# Reshaping a nanobody against a bacterial pyrophosphatase, swap by swap

The target is a bacterial inorganic pyrophosphatase, possibly shown as a single domain, and the binder is a nanobody. Residues are numbered sequentially along each chain as shown.

Target sequence: MSQFSIYCKDKLVGHSKLESSDPPMGVAFGDFIPNNTYEDVKPEIVVSYGHQEHLELKVFTESGKQIPCIAVAIQDNTAELPEWLIVEVLGIPYPEYEEIFPQHVEAYKNKFKK

Starting nanobody sequence: EVQLVESGGGLVRAGGSLRLSCAASLRSPSLFIRSMGWFRQDPGKEREFVAAIALSGDLASYPDSVKGRFTISKDNARNAVYLQMNNLKPEDTAVYYCAVLAYDVKESEDLEYWGQGTQVTVSS

Predicted complex (target, then binder):
């Protein structure tokens, strides 16, 4: 399973497998696994969900290619539930979405054949 | 668990307009709603994506077949979405199903919830 790198501006703040999806929306999301640097930005992440443009969040593939998208967001509600730490990549255009996430597109097609 | 209340729909002539509504109620503290939207289905065909909107940001998506004619909007306070359908064509005739994509952070599980469906009929 591919592991994606999450940056806040020029600093790596963690990783995710982006294991969940909403292909029609161009969305991939999953558990966010933070590194030690994340603690420096966590207070701002917690209070800014829904309007995190100033954090310049970015996502890169394992090969170092930045994923084109409208926005990257981190939802940190770990104060409510420890497991609630999610990264979302929104509005990935086609054909890039299918190139990066062929498994998500295939799973989506199979879901509706039942 | 999520419960859905759908409304709207009906019969209109080509060129007319209709507005659909869908409201969701959360029944679990570990769920969050990611997006809401509509799919439509003619008898004997696969469901077709119509529109969706993320509740966490300003992101809406449409296929080319409805782009420019249909607009989805949200009311986060009510967990509700609305589909404004303008310049309707006979090919838009279908049962329209509200769909909710949710995530259970405790179970790490994607969940889908579907409405009962609303008939939209566009006569030529």
């Amino acid at each position: 399973m591919s592991q994606f790198s999450i940056y806040c501006k020029d600093k790596l703040v963690g990783h995710s497998k982006l294991e969940s999806s909403d292909p029609p929306m161009g969305v991939a999301f999953g558990d966010f696994i933070p590194n030690n640097t994340y603690e420096d930005v966590k207070p701002e992440i917690v209070v800014s969900y829904g309007h995190q443009e100033h954090l310049e969040l970015k996502v890169f593939t394992e090969s170092g290619k930045q994923i084109p998208c409208i926005a990257v967001a981190i939802q940190d509600n770990t104060a409510e539930l420890p497991e609630w730490l999610i990264v979302e990549v929104l509005g990935i255009p086609y054909p890039e979405y299918e190139e990066i996430f062929p498994q998500h597109v295939e799973a989506y097609k199979n879901k509706f054949k039942k | 668990e999520v419960q859905l209340v759908e409304s709207g729909g009906g019969l209109v002539r080509a060129g007319g307009s209709l507005r659909l509504s869908c409201a969701a109620s959360l029944r679990s503290p570990s769920l969050f709603i990611r997006s809401m939207g509509w799919f439509r289905q003619d008898p004997g065909k696969e469901r077709e994506f119509v529109a969706a909107i993320a509740l966490s940001g300003d992101l809406a998506s449409y296929p080319d077949s409805v782009k420019g004619r249909f607009t989805i909007s949200k009311d986060n306070a009510r967990n509700a979405v609305y589909l404004q359908m303008n310049n309707l064509k006979p090919e838009d005739t279908a049962v329209y199903y509200c769909a909710v994509l949710a995530y259970d952070v405790k179970e790490s599980e994607d969940l889908e919830y579907w409405g009962q469906g609303t008939q939209v009929t566009v006569s030529s």

Every structure and outcome below is a model's prediction; none has been measured in a laboratory.

## Step 1: S30→L

S30 sits in CDR1, the nanobody's first binding loop. As serine it is small and polar, and it only grazes the target's L81 and W84. The swap replaces it with leucine, which is larger and greasy.

The predicted effect is negative, so the parent sequence stays as it was. The model no longer settles on a reliable placement for L30, and no new contacts can be read. Leucine might have been expected to suit two hydrophobic neighbors. A likely explanation is that its extra bulk is poorly accommodated at this spot.

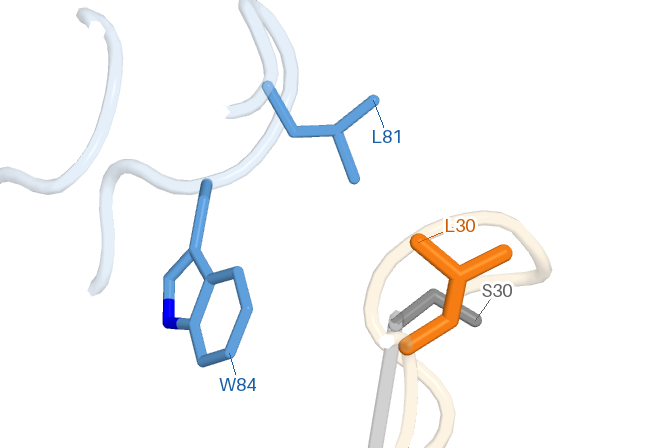
Close-up of S30→L near the target's L81 and W84, with the old side chain in gray, the new one in orange and the target's residues in blue. Throughout, dashed lines are the polar contacts of just the one model drawn; the text goes by what most predictions agree on, which may be fewer bonds.

## Step 2: D110→G

D110 belongs to CDR3, the third binding loop, and makes a hydrogen bond to the target's S20. Glycine has no side chain, so this swap takes away the group that makes that bond.

The predicted effect is neutral, and the swap is not carried forward. G110 has no lasting contact with the target. The hydrogen bond to S20 therefore seems to contribute little here, perhaps because aspartate's charge gains no oppositely charged partner in exchange for being buried.

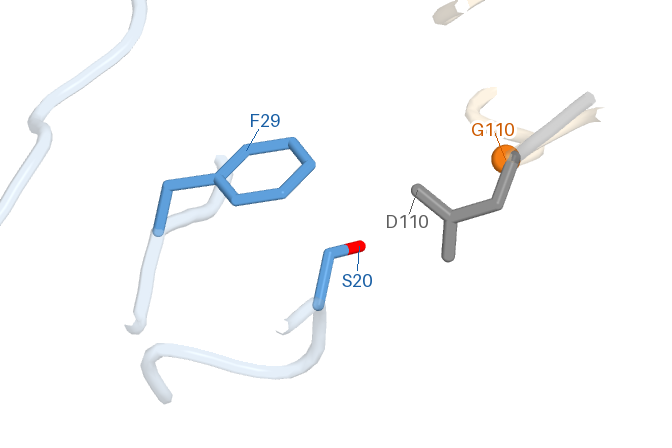
Close-up of D110→G near the target's S20 and F29.

## Step 3: S56→D and D110→Y

Two swaps arrive together. In CDR2, the second binding loop, S56 rests against the target's Y49 and becomes a negatively charged aspartate. In CDR3, D110, with its hydrogen bond to the target's S20, becomes a bulky, aromatic tyrosine.

The predicted effect is strongly negative, and the parent sequence is kept. Neither new residue is placed with any confidence, so there are no contacts to interpret. The added charge at 56, the added bulk at 110, or both could be responsible; the pair does not tell them apart.

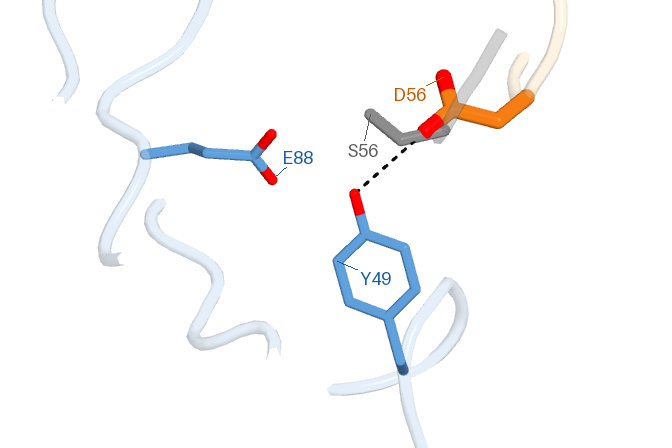
Close-up of S56→D near the target's Y49 and E88.

## Step 4: V105→P

V105, in CDR3, lays a compact greasy side chain against the target's W84. Proline is also fairly hydrophobic, but its ring restrains the backbone.

The predicted effect is negative, and valine stays. The model finds no dependable position for P105. Since the two residues are similar in greasiness, the likelier cause is proline's rigidity, which may prevent the loop from taking the shape that valine allows.

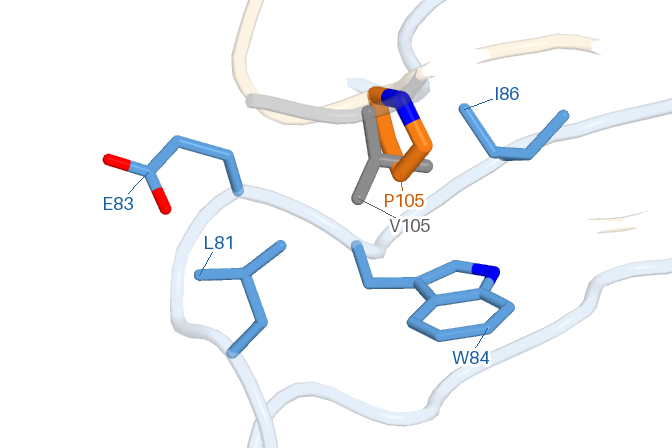
Close-up of V105→P near the target's L81, E83, W84 and I86.

## Step 5: R34→N and L59→Y

R34, in CDR1, packs on the target's F29 and forms a salt bridge with its E88. It becomes asparagine, which is shorter and uncharged. L59, in CDR2, packs on the target's M25, L90 and G91. It becomes tyrosine, which is larger, aromatic and able to hydrogen-bond.

The predicted effect is positive, and both swaps join the parent sequence. N34 still packs on F29 and exchanges the salt bridge for a hydrogen bond to E88. Y59 keeps all of leucine's contacts, adds I70, and its side chain hydrogen-bonds to the backbone of M25. Elsewhere, the binder's L101 now packs on the target's F29, while its Y103 packs on S20 and hydrogen-bonds to E19. Tyrosine's mix of greasy ring and polar hydroxyl probably suits this patch, though the pair leaves each swap's share unknown.

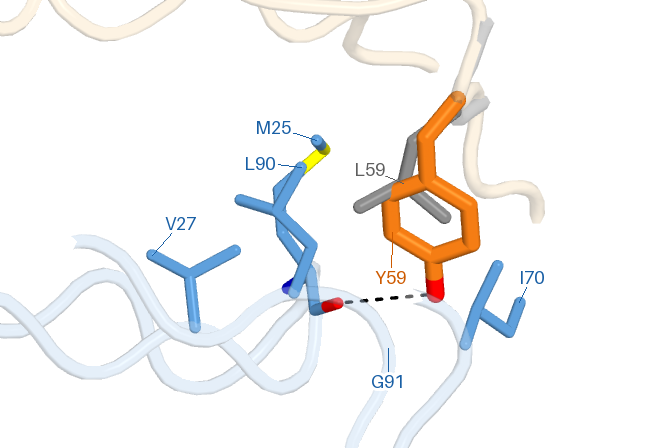
Close-up of L59→Y near the target's M25, V27, I70, L90 and G91.

## Step 6: G57→V

G57, in CDR2, has no lasting contact with the target. Valine gives the position a small, branched, greasy side chain.

The predicted effect is positive, and V57 is carried forward. It packs on the target's A71 and L90, and the binder's F32 now also reaches F29. There are losses too: L101 no longer packs on F29, and Y103 gives up its contacts with E19 and S20. The gain probably comes from covering hydrophobic surface that glycine left bare.

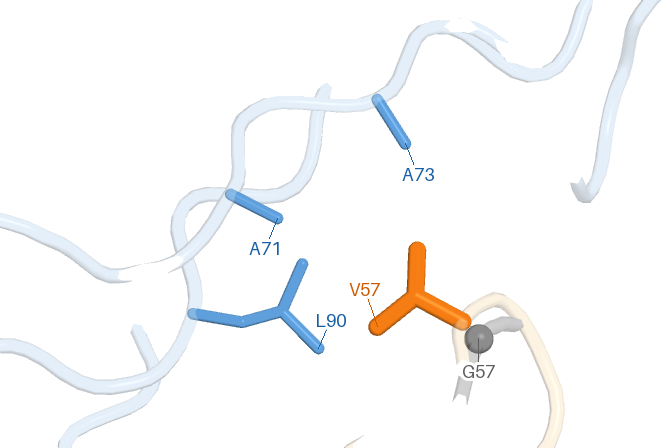
Close-up of G57→V near the target's A71, A73 and L90.

## Step 7: I53→W and V105→F

I53, in CDR2, only brushes the target's M25, and it becomes tryptophan, the largest side chain. V105, in CDR3, now packs on the target's L81, W84 and I86, and it becomes phenylalanine.

The predicted effect is strongly negative, and neither swap is kept. Both new residues lack a trustworthy position in the model. Each swap puts a large aromatic ring where a smaller aliphatic group had been, so crowding is a reasonable suspicion, but the step cannot say at which position.

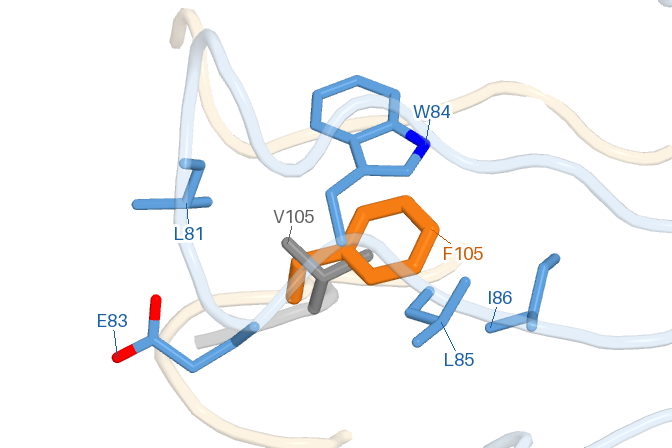
Close-up of V105→F near the target's L81, E83, W84, L85 and I86.

## Step 8: V57→A and L101→I

V57 packs on the target's A71 and L90, and alanine trims it down. L101, in CDR3, packs on the target's D22, and isoleucine keeps its size and greasiness but moves the branch closer to the backbone.

The predicted effect is negative, and the parent sequence stands. A57 makes only glancing contact with the target's G50, A71 and L90, and I101 does the same with S21, D22 and F29. Y103 gains contact with S20 and a hydrogen bond to D31, and D110 packs on S20, yet these gains do not rescue the design. Both swapped residues probably fill their surroundings less well, though their effects are not separated.

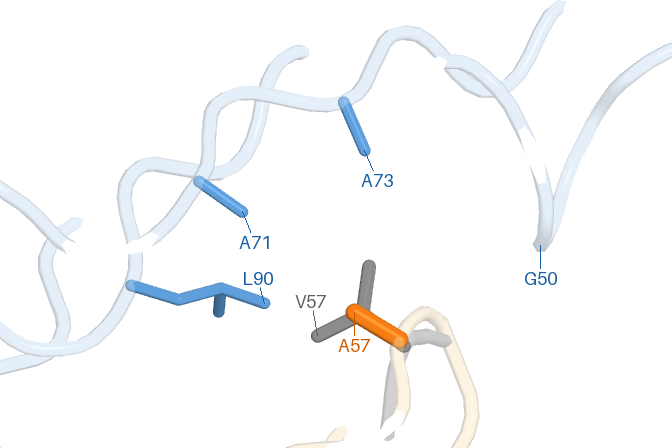
Close-up of V57→A near the target's G50, A71, A73 and L90.

## Step 9: Y59→D and S61→R

Y59 packs on the target's M25, I70 and G91, and its side chain hydrogen-bonds to the backbone of M25. Aspartate replaces the ring with a short, charged group. S61, also in CDR2, packs on M25, and its side chain hydrogen-bonds to the backbone of the target's P24. Arginine makes it long and positively charged.

The predicted effect is strongly negative, and both swaps are dropped. The model cannot place either new side chain with confidence. Two charges now stand where a largely hydrophobic patch had met an aromatic ring and a small serine, which is a plausible reason for the drop. The blame cannot be divided between them.

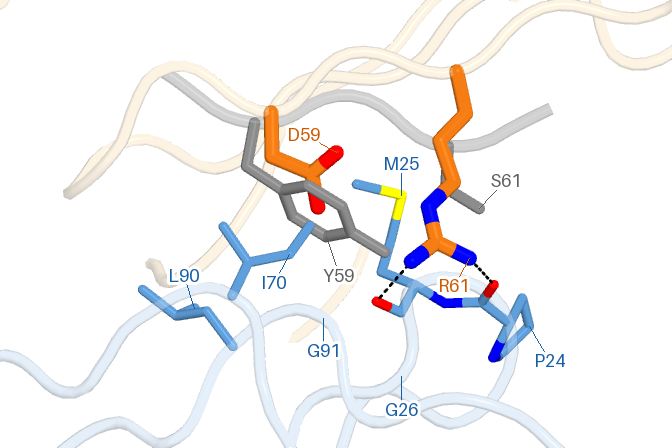
Close-up of Y59→D and S61→R near the target's P24, M25, G26, I70, L90 and G91.

## Step 10: E112→D

E112, in CDR3, packs on the target's K111 and forms a salt bridge with it. Aspartate carries the same negative charge on a shorter side chain.

The predicted effect is positive, and D112 enters the parent sequence. The salt bridge to K111 remains, without the packing around it. Elsewhere, F32 now also packs on the target's Q75 and E88, and N34 hydrogen-bonds to D22. The shorter acid may hold the charge pair in a more favorable arrangement, but the contacts alone do not prove it.

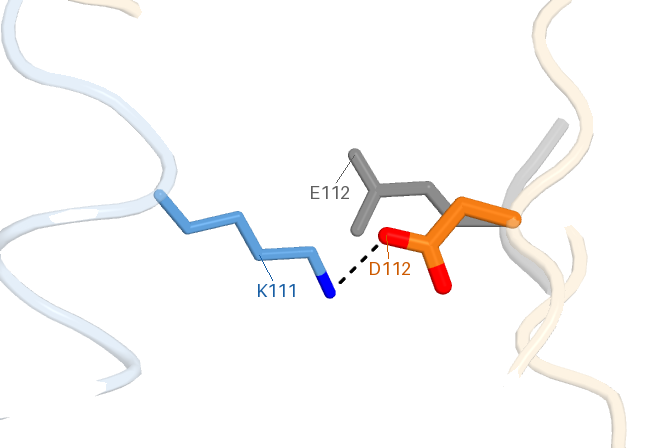
Close-up of E112→D near the target's K111.

## Step 11: S35→L and Y59→F

S35, in CDR1, hydrogen-bonds to the target's D22, and leucine replaces it with a larger greasy group. Y59 becomes phenylalanine, which keeps the ring but lacks the hydroxyl behind the hydrogen bond to the backbone of M25.

The predicted effect is strongly negative, and the parent sequence is unchanged. L35 packs on D22 and M25, while F59 still packs on M25, I70 and G91. Other contacts shift: N34 moves its hydrogen bond from D22 to E88, L101 reaches F29 and Y103 reaches S20, while F32 loses E88 and the framework residue R47 loses F112. Both swaps remove a hydrogen bond, which may explain why so much surviving contact does not help. Which loss matters more stays open.

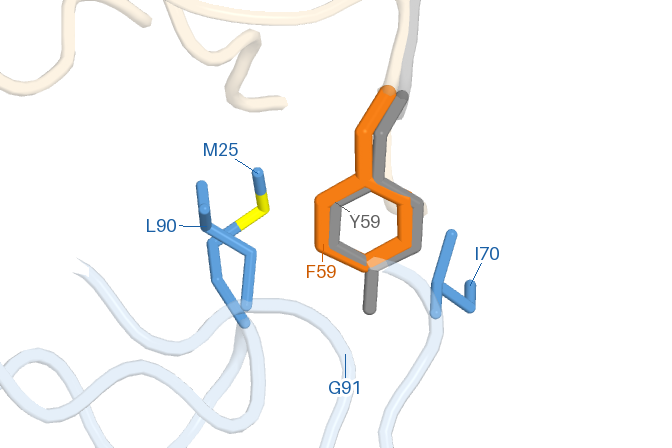
Close-up of Y59→F near the target's M25, I70, L90 and G91.

## Step 12: A52→T

A52, in CDR2, packs its small methyl group on the target's M25. Threonine is somewhat larger and brings a polar hydroxyl.

The predicted effect is negative, and alanine remains. T52 still packs on M25, but R47 loses its contact with the target's F112. The space beside M25 may simply be too snug for the additional atoms.

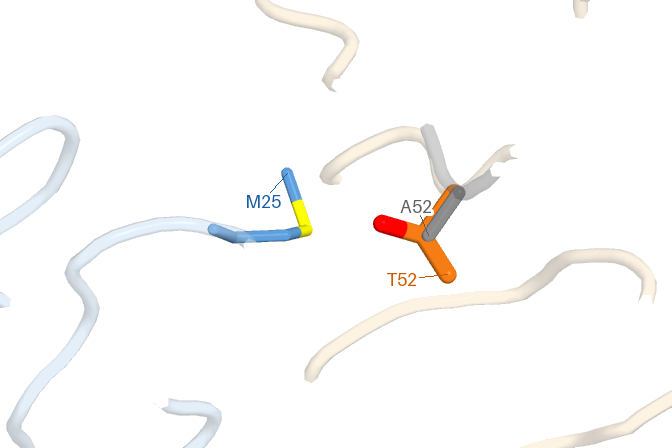
Close-up of A52→T near the target's M25.

## Step 13: D110→A

D110 again starts with its hydrogen bond to the target's S20. This time it becomes alanine, which is small and uncharged.

The predicted effect is positive, and A110 is carried forward. It barely meets the target's S20 and F29. N34 gains a hydrogen bond to E88, L101 packs on F29 and Y103 on S20, while F32 loses its contacts with F29, Q75 and E88. As with glycine, losing the hydrogen bond does no predicted harm. Alanine may do better because it is less flexible than glycine while still being small.

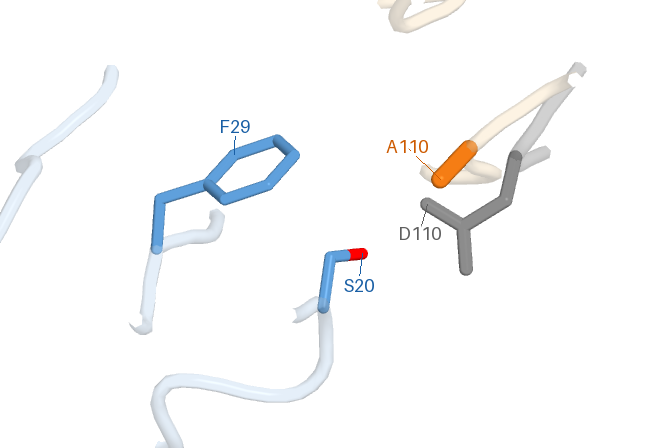
Close-up of D110→A near the target's S20 and F29.

## Step 14: F32→V and N34→I

Both swaps are in CDR1. F32 packs on the target's W84 and I86, and valine is a smaller greasy replacement. N34 packs on F29 and hydrogen-bonds to E88, and isoleucine exchanges its polar group for a hydrophobic one.

The predicted effect is positive, and both swaps are kept. V32 holds on to W84 and I86 despite its smaller size. I34 gives up the hydrogen bond but packs on F29 and E88. The binder's Y103 moves from S20 to G30, and its K106 now packs on the target's E83. Greasy contact with F29 may outweigh the lost polar link, although the two swaps are not tested apart.

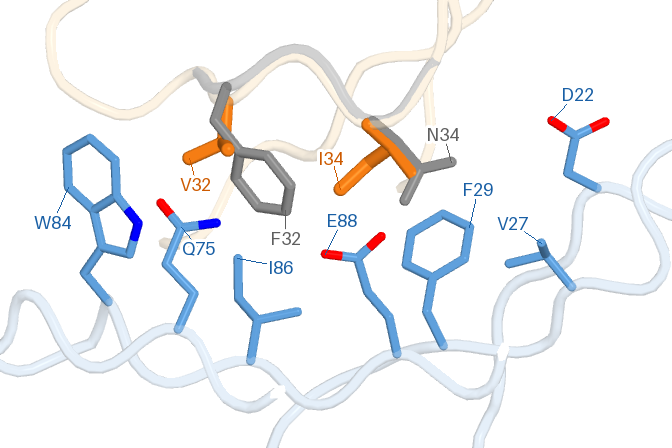
Close-up of F32→V and N34→I near the target's D22, V27, F29, Q75, W84, I86 and E88.

## Step 15: P29→W and A52→W

P29, in CDR1, lightly touches the target's L81 and W84. A52 packs on M25. Both become tryptophan.

The predicted effect is negative, and neither is carried forward. The new side chains do find partners: W29 packs on L81, and W52 packs on M25 and V27 and hydrogen-bonds to D22. The backbone of S56 also bonds to that of the target's G50, and A110 packs on F29. However, the framework residue F39 loses Y108 and F112, and F49 loses P24. Fitting two such large groups may cost the framework its hold, so new contacts alone do not guarantee a better prediction.

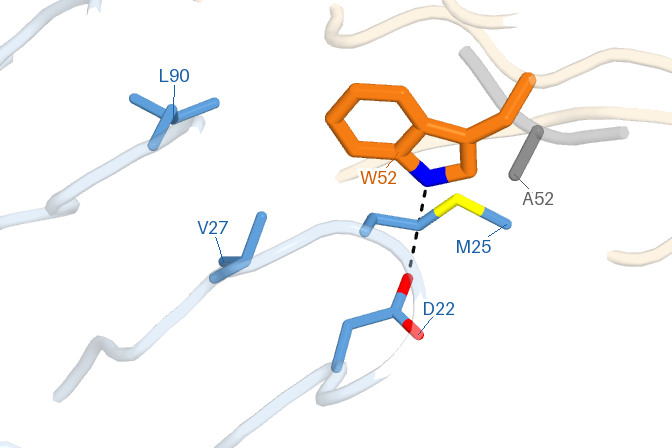
Close-up of A52→W near the target's D22, M25, V27 and L90.

## Step 16: P29→S and S30→T

P29 still grazes L81 and W84, and it becomes a small, polar serine. S30, which lightly touches L81, becomes threonine, adding one methyl group.

The predicted effect is negligible, and the parent sequence does not change. S29 brushes only W84, while T30 packs on L81. Small changes seem to be tolerated along this lightly engaged stretch, with the gain at one residue perhaps offsetting the loss at the other.

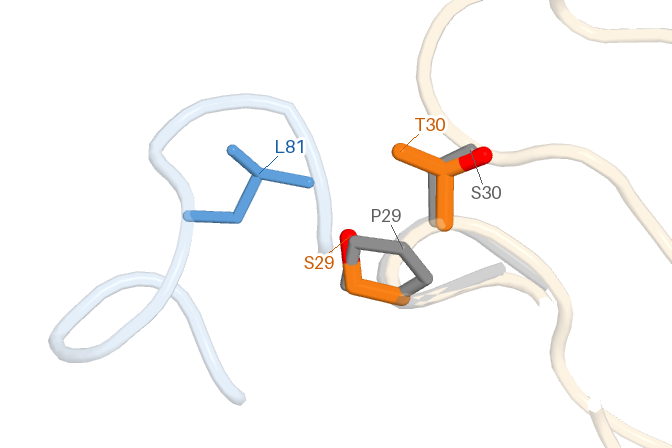
Close-up of P29→S and S30→T near the target's L81.

## Step 17: V57→Y

V57 packs on the target's A71 and L90. Tyrosine is much larger and adds both a ring and a hydroxyl.

The predicted effect is flat, and valine stays. Y57 keeps A71, loses L90, and both packs on and hydrogen-bonds to the target's E53. The new polar contact probably just compensates for the lost greasy one.

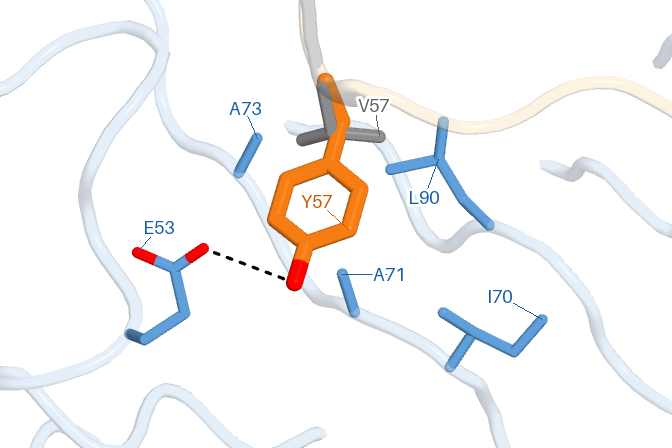
Close-up of V57→Y near the target's E53, I70, A71, A73 and L90.

## Step 18: V32→I

V32 packs on the target's W84 and I86. Isoleucine extends the same kind of side chain by one carbon.

The predicted effect is again close to nil, and V32 is retained. I32 touches the same two residues, while Y103 loses G30 and V105 loses I86. The extra carbon appears to bring no new contact of its own.

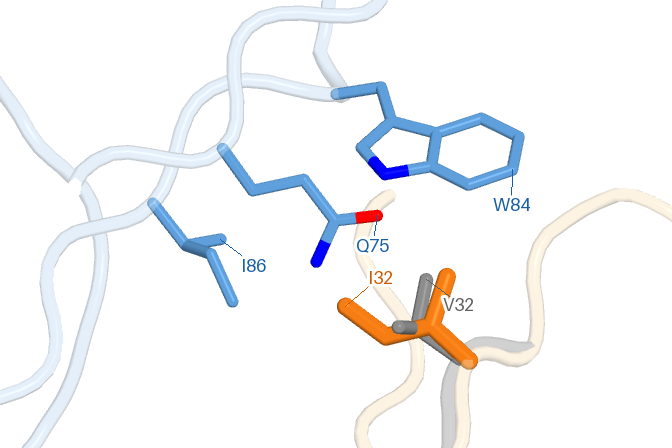
Close-up of V32→I near the target's Q75, W84 and I86.

## The overall best

The best sequence is the one reached with F32→V and N34→I. Relative to the start, it carries V32, I34, V57, Y59, A110 and D112. Its predicted improvement over the starting nanobody is large, and the model places its interface confidently. Whether it binds in reality is unknown.

Final nanobody sequence: EVQLVESGGGLVRAGGSLRLSCAASLRSPSLVIISMGWFRQDPGKEREFVAAIALSVDYASYPDSVKGRFTISKDNARNAVYLQMNNLKPEDTAVYYCAVLAYDVKESEALDYWGQGTQVTVSS

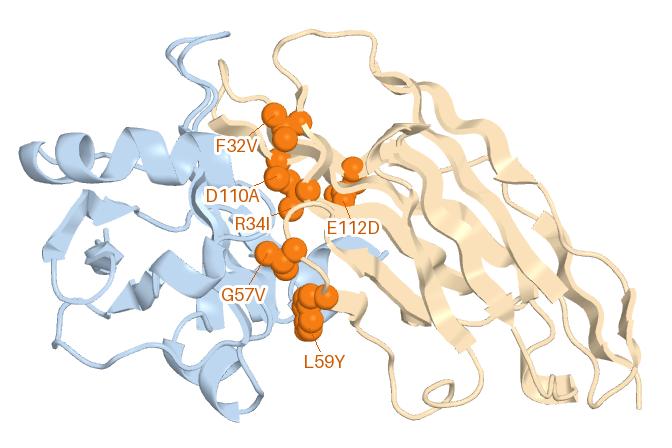
The whole final complex, with the target in pale blue, the binder in pale orange and the side chains that differ from the start as orange spheres.

## What this target wants from a binder

The predictions favor a mostly greasy interface, secured by a few well-placed polar contacts.

In CDR1, position 32 favors a modest aliphatic side chain against the target's W84 and I86; valine and isoleucine score alike. Position 34 accepts isoleucine against F29, and neither a charge nor a hydrogen bond to E88 appears essential there. Serine at 35 keeps a hydrogen bond to D22, and its replacement by leucine appeared only in a strongly negative pair. Positions 29 and 30 tolerate small changes, but leucine at 30 is unfavorable.

In CDR2, position 59 favors tyrosine, which combines packing on M25, I70, L90 and G91 with a hydrogen bond to the backbone of M25. Aspartate and phenylalanine there both came in strongly negative pairs, so the case is suggestive rather than settled. Position 57 favors a side chain that covers A71: valine beats glycine and tyrosine matches valine, while alanine fared worse alongside a second swap. Position 52 favors alanine, since threonine is worse and tryptophan was part of a worse pair. Small serines at 56 and 61 are the safer choice, with the same caution about paired swaps.

In CDR3, position 105 favors valine against W84 and its neighbors. Proline is worse, and phenylalanine appeared only in a poor pair. Position 112 favors a short acid facing K111. Position 110 favors something small, with alanine ahead of both aspartate and glycine. Leucine at 101 and tyrosine at 103 contact the area around D22 and F29; isoleucine at 101 was tried only within a worse pair, and 103 was never varied.

The framework contributes too: F39, R47 and W114 pack on the target's F112, and F49 packs on P24. These residues were not swapped, but the predictions give reason to protect their contacts. What they advise against is added bulk in snug places, charge set against the greasy patch around M25, and judging a swap only by the new contacts it makes.